Side-chain swaps in a minibinder against a Donghicola response regulator

The target is a response regulator transcription factor from Donghicola.

Target sequence: MSRTIVAIFERNPDHADALVSMLRGFPQLEVLYFQNAERMLEDTAAVDVYVLGLDDMGPDQLEVLHRLRLTKRGQHAGIALCSAKTETDLLQAFEAHDFDSFVSKDWVSPAQLYLAITAALRSARWRLNHKCAVHSMPNLCCKFTEDAPAAAAE

Starting binder: SPETIALRKQILASYLNDPDPEVAEYARRAYRYAIEHPDDPDLESALEEFVDKLRELLRRQQQ

Predicted starting complex, target first:
């Protein structure tokens, strides 16, 4: 039985230890930790979900998200943000930035962190498995599927 | 209880950007209600109903 590989990015090692400890109770998860964004971006592990620990949702903090989404692994993986001080801006953040799920550092618990990870994984798998979403979002479909769907499938 | 309310809000927050637009739209409406009505005496039970409906929407994809 393969485990779900979760990479935690968190600059503060005490916060990182808390997040890793919360996931220890879920044997289906294999947890990797990155303190440094460059190391995470260079790493070749096949990560299923990234958890990005942020201090806030400001542009400097969100830079790591944008850089990760530029990589192939980051495009295919689920991405959950774990951030402080953002509850009132969360709806706007989902419209402006490319991440899959969110958990507040102020209320994070093992159950909430696990939920955010599984929600992000669901989003990533939905993107790989694009049958119904393709028909409900034709502008995206027209670019990739309607012009050459049979050739791609063969 | 405030702990239960926080848990239920976080459940909704996990699906605000779900790729299924029916799930995402429902989660966003429910989450917005919770943020805009923090003093509603029925908030805890309303959130329970929202989470139950959200879970029903998620199960439909197993069809």
């Amino acid at each position: 039985m393969s485990r779900t590989i979760v990479a935690i990015f968190e600059r503060n090692p005490d916060h990182a230890d808390a997040l890793v400890s919360m996931l220890r109770g879920f044997p289906q998860l294999e947890v990797l930790y990155f303190q440094n964004a460059e190391r995470m971006l260079e790493d070749t592990a096949a990560v299923d979900v990234y958890v990005l620990g942020l201090d806030d949702m400001g542009p400097d903090q969100l830079e790591v998200l944008h850089r990760l989404r530029l990589t192939k692994r980051g495009q295919h993986a689920g991405i959950a943000l774990c951030s402080a001080k953002t509850e009132t801006d969360l709806l706007q953040a989902f419209e402006a930035h490319d991440f899959d799920s969110f958990v507040s550092k102020d209320w994070v618990s093992p159950a909430q962190l696990y939920l955010a990870i599984t929600a992000a994984l669901r989003s990533a798998r939905w993107r790989l498995n694009h049958k119904c979403a393709v028909h409900s979002m034709p502008n995206l479909c027209c670019k990739f599927t309607e012009d050459a769907p049979a050739a791609a499938a063969e | 209880s405030p702990e239960t309310i926080a848990l239920r809000k976080q459940i909704l927050a996990s699906y605000l950007n779900d790729p299924d637009p029916e799930v995402a739209e429902y989660a966003r409406r429910a989450y917005r209600y919770a943020i805009e009505h923090p003093d509603d005496p029925d908030l805890e039970s309303a959130l329970e109903e929202f989470v139950d409906k959200l879970r029903e929407l998620l199960r439909r994809q197993q069809q």

All structures here are computed, and every statement about binding is a prediction drawn from a modeled interface, not a measurement.

With p.Ala6Phe + p.Pro19Glu introduced, the predicted affinity of the binder for the target falls. In the starting design, first-helix Ala6 rests against target Trp107, and Pro19, in the following loop, lies on target Ser123 and Trp126. The variant cannot be placed on the target with confidence, so its contacts are unknown. Added bulk at 6 or the loss of a rigid proline ring against tryptophan could be responsible. The starting design remains the reference.

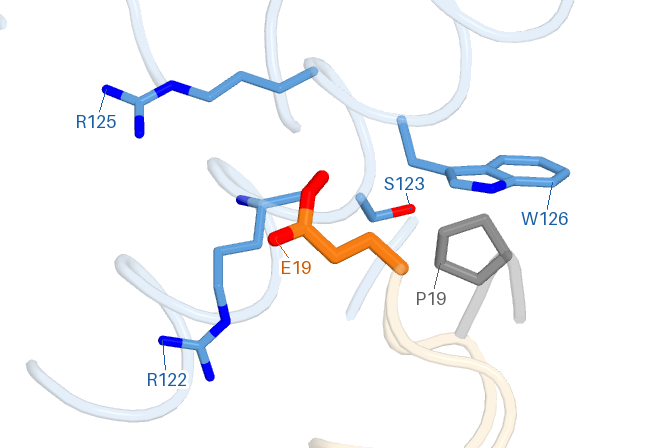
The p.Pro19Glu swap near target Arg122, Ser123, Arg125 and Trp126, with the old side chain gray, the new one orange and target residues blue. Here and below, any dashes link polar atoms that lie close in one sampled model; the text counts only contacts that most of the models share.

The p.Ile11Met + p.Ala13Leu variant is predicted to bind the target far better. Both positions are in the binder's first helix. Met11 lies against target Leu115, as isoleucine did. Ala13 only grazed target Leu90, Phe94 and Phe102, whereas Leu13 settles onto Leu90 and Phe102. Nearby contacts rearrange: binder Leu7 gains target Ala111, Gln10 takes up Leu115 as Ser14 and Tyr15 leave it, and Tyr15 reaches Arg122. Filling a hydrophobic gap is a plausible explanation, though neither swap is isolated. Both carry forward in the new reference.

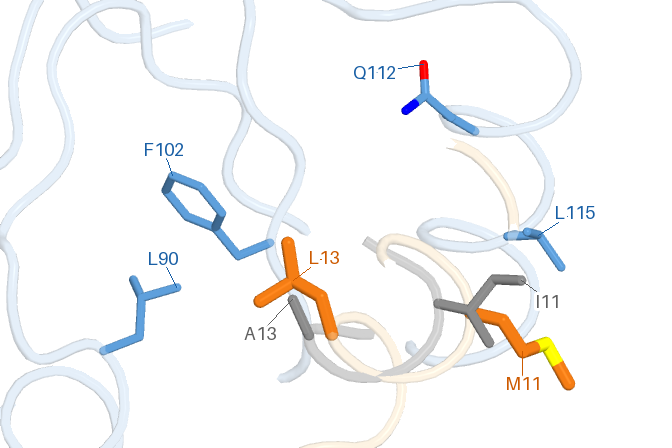
The p.Ile11Met + p.Ala13Leu swaps with target Leu90, Phe102, Gln112 and Leu115.

The binder bearing p.Asn17His underperforms the reference in predicted binding. This loop position sits against target Phe94 with either side chain, so the contacts do not explain the loss. Asn17 stays.

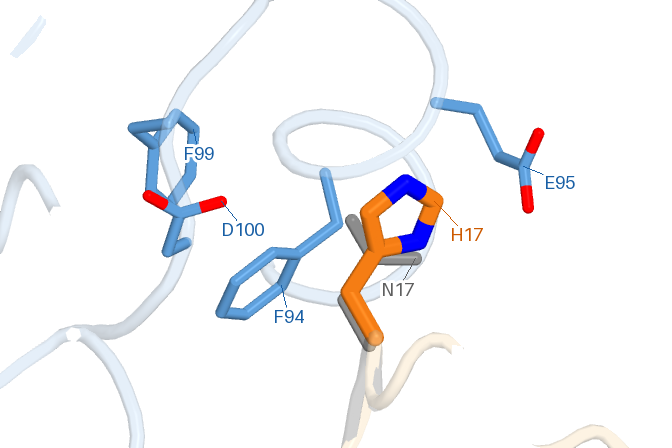
The p.Asn17His swap with target Phe94, Glu95, Phe99 and Asp100.

For the p.Ser14Ala variant, the modeled interface binds worse. Ser14, in the first helix, only brushes target Asp100, Ser101, Leu115, Ala116 and Ala119. Alanine does much the same and also skims Phe102, while binder Gln61 gains a hydrogen bond to target Arg122. The hydroxyl may suit this partly polar spot, but no lost contact accounts for the result. Ser14 is kept.

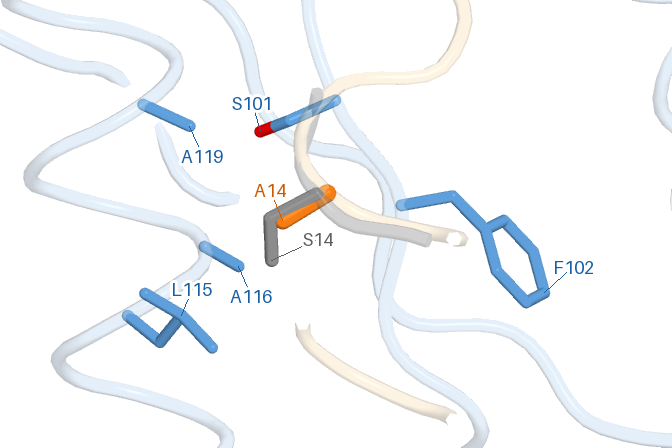
The p.Ser14Ala swap with target Ser101, Phe102, Leu115, Ala116 and Ala119.

Set against the reference, the p.Ser14Ala + p.Leu16Met variant is predicted to bind more weakly. Ala14 now makes a backbone hydrogen bond to target Ser101, and loop residue Met16 covers target Leu91 and Phe94 as leucine did. New contacts include a salt bridge from binder Lys9 to target Glu87, but binder Leu7, Gln10 and Asp18 lose their packing on target Ala111, Leu115 and Arg122, respectively. Since p.Ser14Ala is unfavorable alone, methionine cannot be singled out. Neither swap is kept.

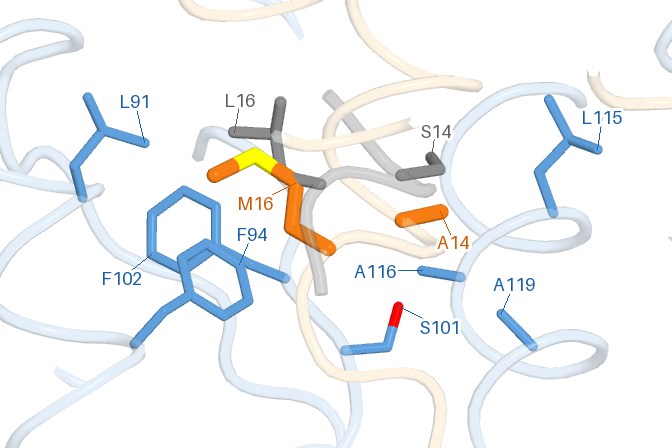
The p.Ser14Ala + p.Leu16Met swaps with target Leu91, Phe94, Ser101, Phe102 and Leu115.

Next is p.Ala6Thr + p.Gln61Glu, and the predicted outcome is a loss of affinity. Ala6, which in the reference only skims target Gln112, becomes a threonine resting on target Trp107. In the binder's third helix, Gln61 scarcely reaches target Arg122 and Trp126, while Glu61 forms a salt bridge with Arg122. Meanwhile binder Leu7 loses target Ala111 and Gln10 loses Leu115. The new contacts may not repay that lost packing, and the two swaps cannot be separated. The reference stands.

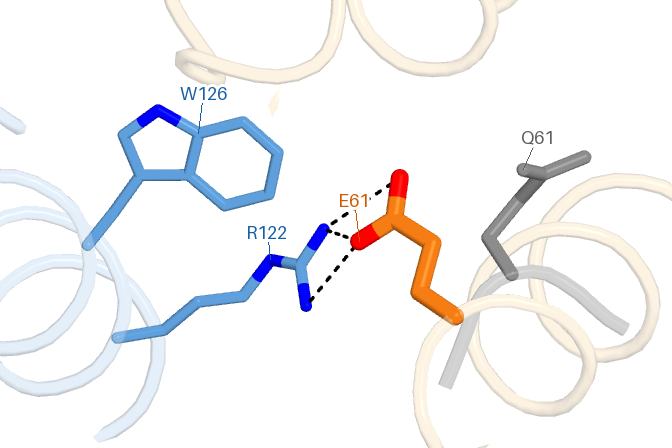
The p.Gln61Glu swap with target Arg122 and Trp126.

With p.Leu7Phe in place, predicted affinity drops. Phenylalanine occupies the same patch as the first-helix leucine, on target Ala111 and Leu115, but binder Gln10, a turn along the helix, no longer lies against Leu115. The larger, flat ring may keep the helix from seating as closely. Leu7 stays.

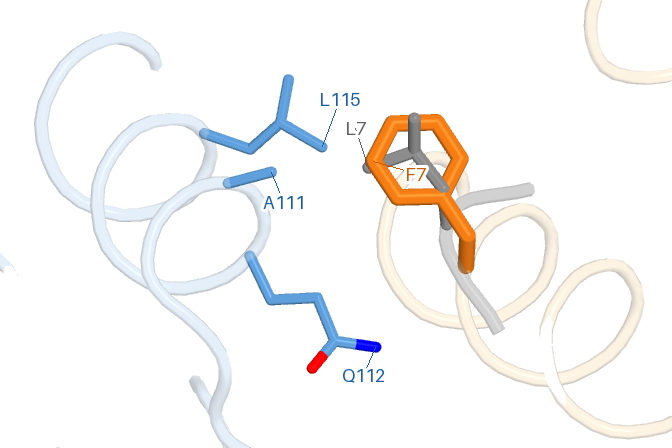
The p.Leu7Phe swap with target Ala111, Gln112 and Leu115.

The p.Leu13Phe variant is expected to bind the target far worse. Phe13 meets target Leu90 and Phe102 just as Leu13 does, and the only contact lost is the packing of binder Asp18 on target Arg122. That hardly explains so large a drop. One inference is that this hydrophobic site accommodates a branched aliphatic side chain but not a rigid ring. Leu13 is retained.

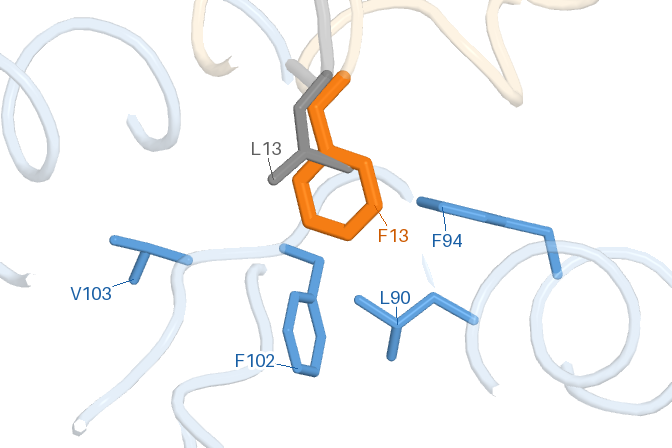
The p.Leu13Phe swap with target Leu90, Phe94, Phe102 and Val103.

The binder bearing p.Leu7Lys + p.Tyr15Leu falls far short of the reference in predicted binding. Lys7 gives up target Ala111 and Leu115 and only grazes Gln112. At the end of the first helix, Leu15 finds no stable partner where tyrosine lay across target Ala119 and Arg122. The binder shifts, gaining contacts with target Glu87 while its Gln10, Asp20 and Leu58 come off target Leu115, Trp126 and Arg122, respectively. A charge on a nonpolar patch and the loss of the tyrosine ring could both contribute. Both swaps are dropped.

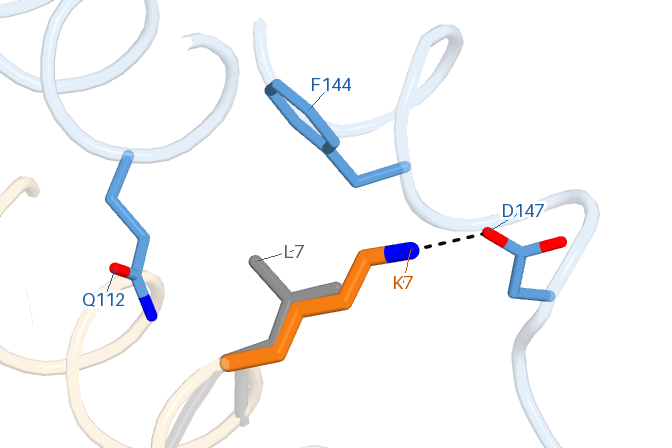
The p.Leu7Lys swap with target Gln112, Phe144 and Asp147, the old binder laid onto the new pose.

For the p.Leu16Val variant, the modeled interface binds better. Valine keeps the loop's contacts with target Leu91 and Phe94, and the binder shifts its position on the target. With the same partners before and after, the contacts leave the gain unexplained, although a shorter hydrophobic side chain may let the loop sit more comfortably. This variant becomes the reference.

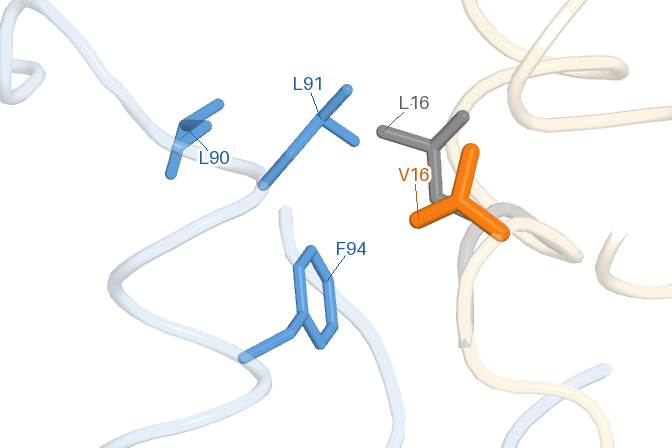
The p.Leu16Val swap with target Leu90, Leu91 and Phe94.

Compared with this new reference, the p.Asn17His variant is predicted to bind more weakly. Here Asn17 both touches target Phe94 and hydrogen-bonds to the backbone of target Phe99, and histidine keeps only the first contact. The missing bond may matter, but histidine also fared worse earlier with no such bond to lose, so a poorer fit of the ring in this loop would better cover both cases. Asn17 stays.

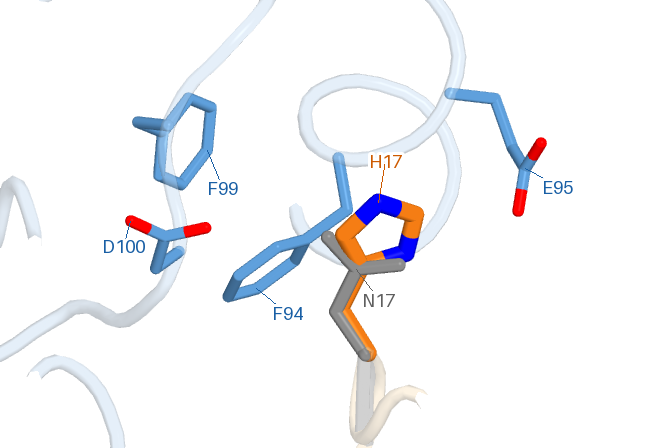
The p.Asn17His swap with target Phe94, Glu95, Phe99 and Asp100, the old binder laid onto the new pose.

For p.Leu58Trp, the predicted outcome is essentially no change in affinity. Leu58, in the third helix, leans on target Arg122, and tryptophan extends that contact to Leu115, Thr118 and Ala119. The binder moves, bringing its Glu3, Ala6 and Leu7 onto target Trp107. In exchange, Leu7 leaves target Ala111, and hydrogen bonds are lost from the binder's Ala6 backbone to target Gln112 and from its Gln10 to the target's Phe102 backbone. Gains and losses appear to cancel, and Leu58 is kept.

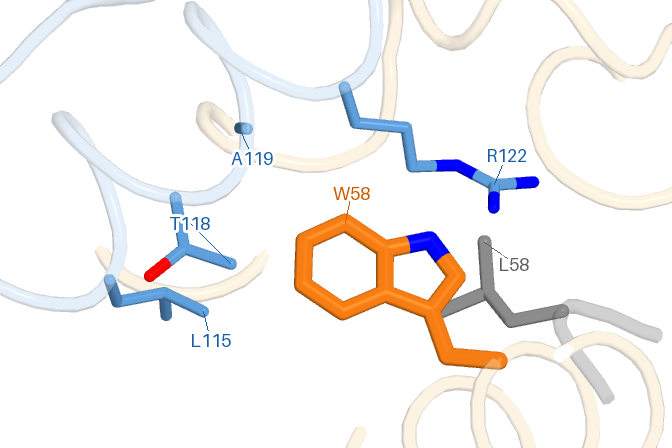
The p.Leu58Trp swap with target Leu115, Thr118, Ala119 and Arg122.

With p.Gln61Ser introduced, predicted affinity rises. Where glutamine made only glancing contact with target Arg122 and Trp126, serine hydrogen-bonds to Arg122, although the backbone of binder Ala6 loses its bond to target Gln112. A short side chain may accept a bond from arginine with little loss of flexibility. A link from position 61 to Arg122 is no guarantee, since it also appeared in earlier variants predicted to bind worse. Ser61 carries forward in the new reference.

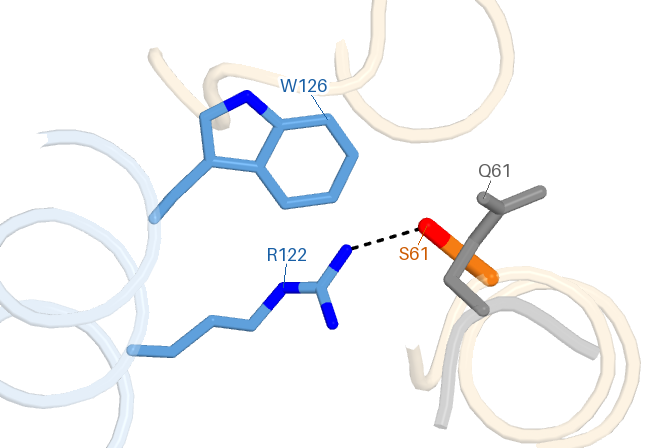
The p.Gln61Ser swap with target Arg122 and Trp126.

The p.Leu7Gln variant is predicted to bind the target far worse. Leucine covers target Ala111, Gln112 and Leu115, while glutamine keeps only a faint touch on Gln112. Binder Ala6 gains target Trp107, but binder Gln10, Tyr15 and Arg28 lose their packing on target Leu115, Arg122 and Leu91, respectively. Together with the lysine and phenylalanine variants, this suggests that position 7 steadies the first helix and needs both nonpolar character and the right shape. The reference is unchanged.

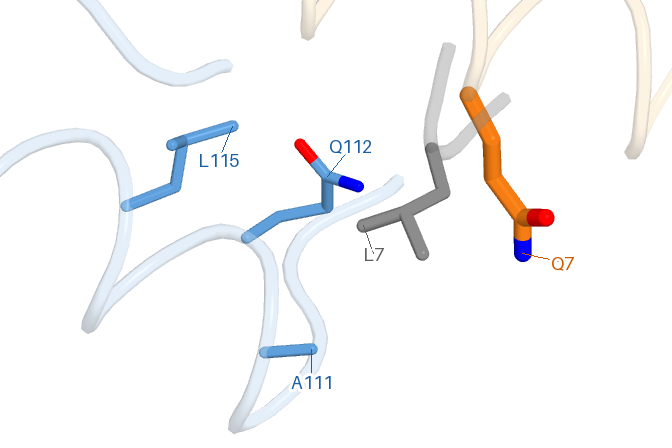
The p.Leu7Gln swap with target Ala111, Gln112 and Leu115.

The binder bearing p.Leu7Phe + p.Met11Val trails the reference in predicted binding. Phe7 holds target Ala111 and Leu115 but not Gln112, and Val11 still meets Leu115. Binder Gln10 again comes away from target Leu115, and second-helix Arg28 from Leu91. Phenylalanine was already unfavorable alone on an earlier reference, so the effect of valine remains unknown. Neither swap is kept.

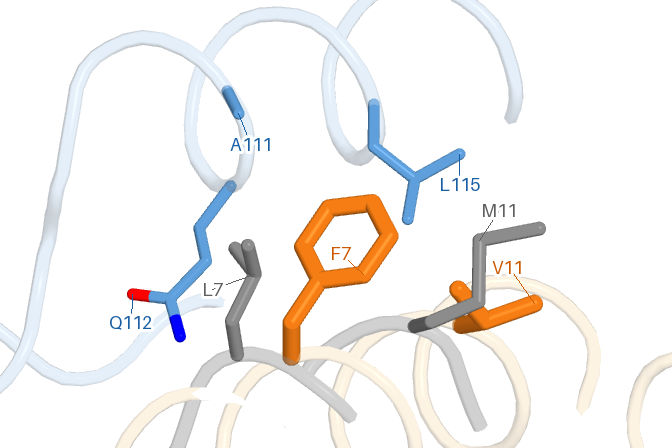
The p.Leu7Phe + p.Met11Val swaps with target Ala111, Gln112 and Leu115.

For the p.Leu58Asp variant, the modeled interface binds far worse. Aspartate replaces leucine's packing on target Arg122 with a salt bridge. Binder Lys9 also pairs with target Glu87 and Ala6 reaches Trp107, yet Leu7 loses target Ala111 and Leu115, and Gln10 loses Leu115. Since tryptophan is tolerated at 58, the position seems to need nonpolar surface against the arginine more than an opposite charge. Leu58 stays.

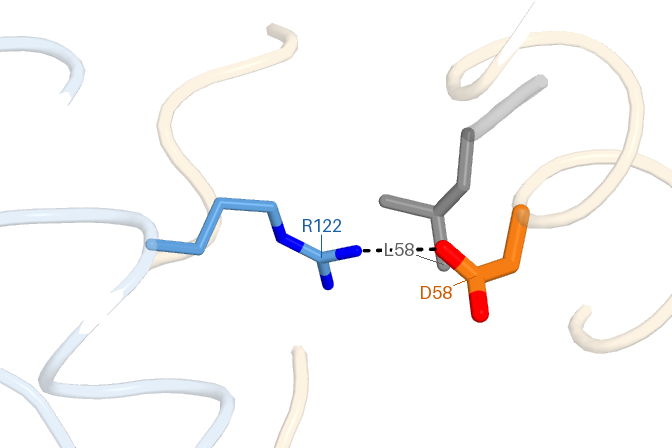
The p.Leu58Asp swap with target Arg122.

The best design overall carries p.Ile11Met + p.Ala13Leu + p.Leu16Val + p.Gln61Ser. It is predicted to bind far better than the starting design, and its interface is modeled with confidence.

Final binder: SPETIALRKQMLLSYVNDPDPEVAEYARRAYRYAIEHPDDPDLESALEEFVDKLRELLRRSQQ

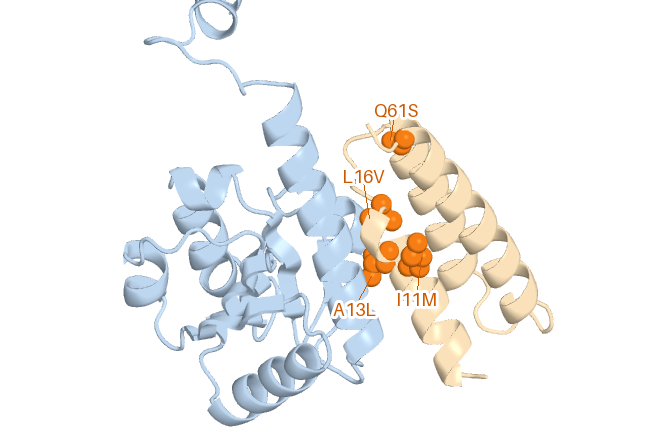
The whole final complex, with the target pale blue, the binder pale orange and the side chains that differ from the start as orange spheres.

The predictions favor well-fitted aliphatic side chains on this target's hydrophobic patches: binder Leu7 on target Ala111, Gln112 and Leu115, Leu13 on Leu90 and Phe102, and the smaller Val16 on Leu91 and Phe94. Binder Met11 also covers target Leu115, though its separate contribution is unresolved. Binder Gln10 hydrogen-bonds to the target's Phe102 backbone and lies against Val103, Gln112 and Leu115, and every variant that loses that last contact is predicted to bind worse. Small polar residues are preferred at binder positions 14 and 17, serine and asparagine respectively, with Asn17 bonding to the target's Phe99 backbone.

Around target Arg122, the favored design combines packing from binder Tyr15 and Leu58, a salt bridge from Asp18 and a hydrogen bond from Ser61, while binder Pro19 and Asp20 rest on the nearby target Trp126. The predictions argue against phenylalanine at binder positions 7 and 13, polar side chains at 7, alanine at 14, histidine at 17 and aspartate at 58. Extra bulk at 58 brings no predicted benefit, and new salt bridges are a poor trade when the first helix loses its packing on target Ala111 and Leu115.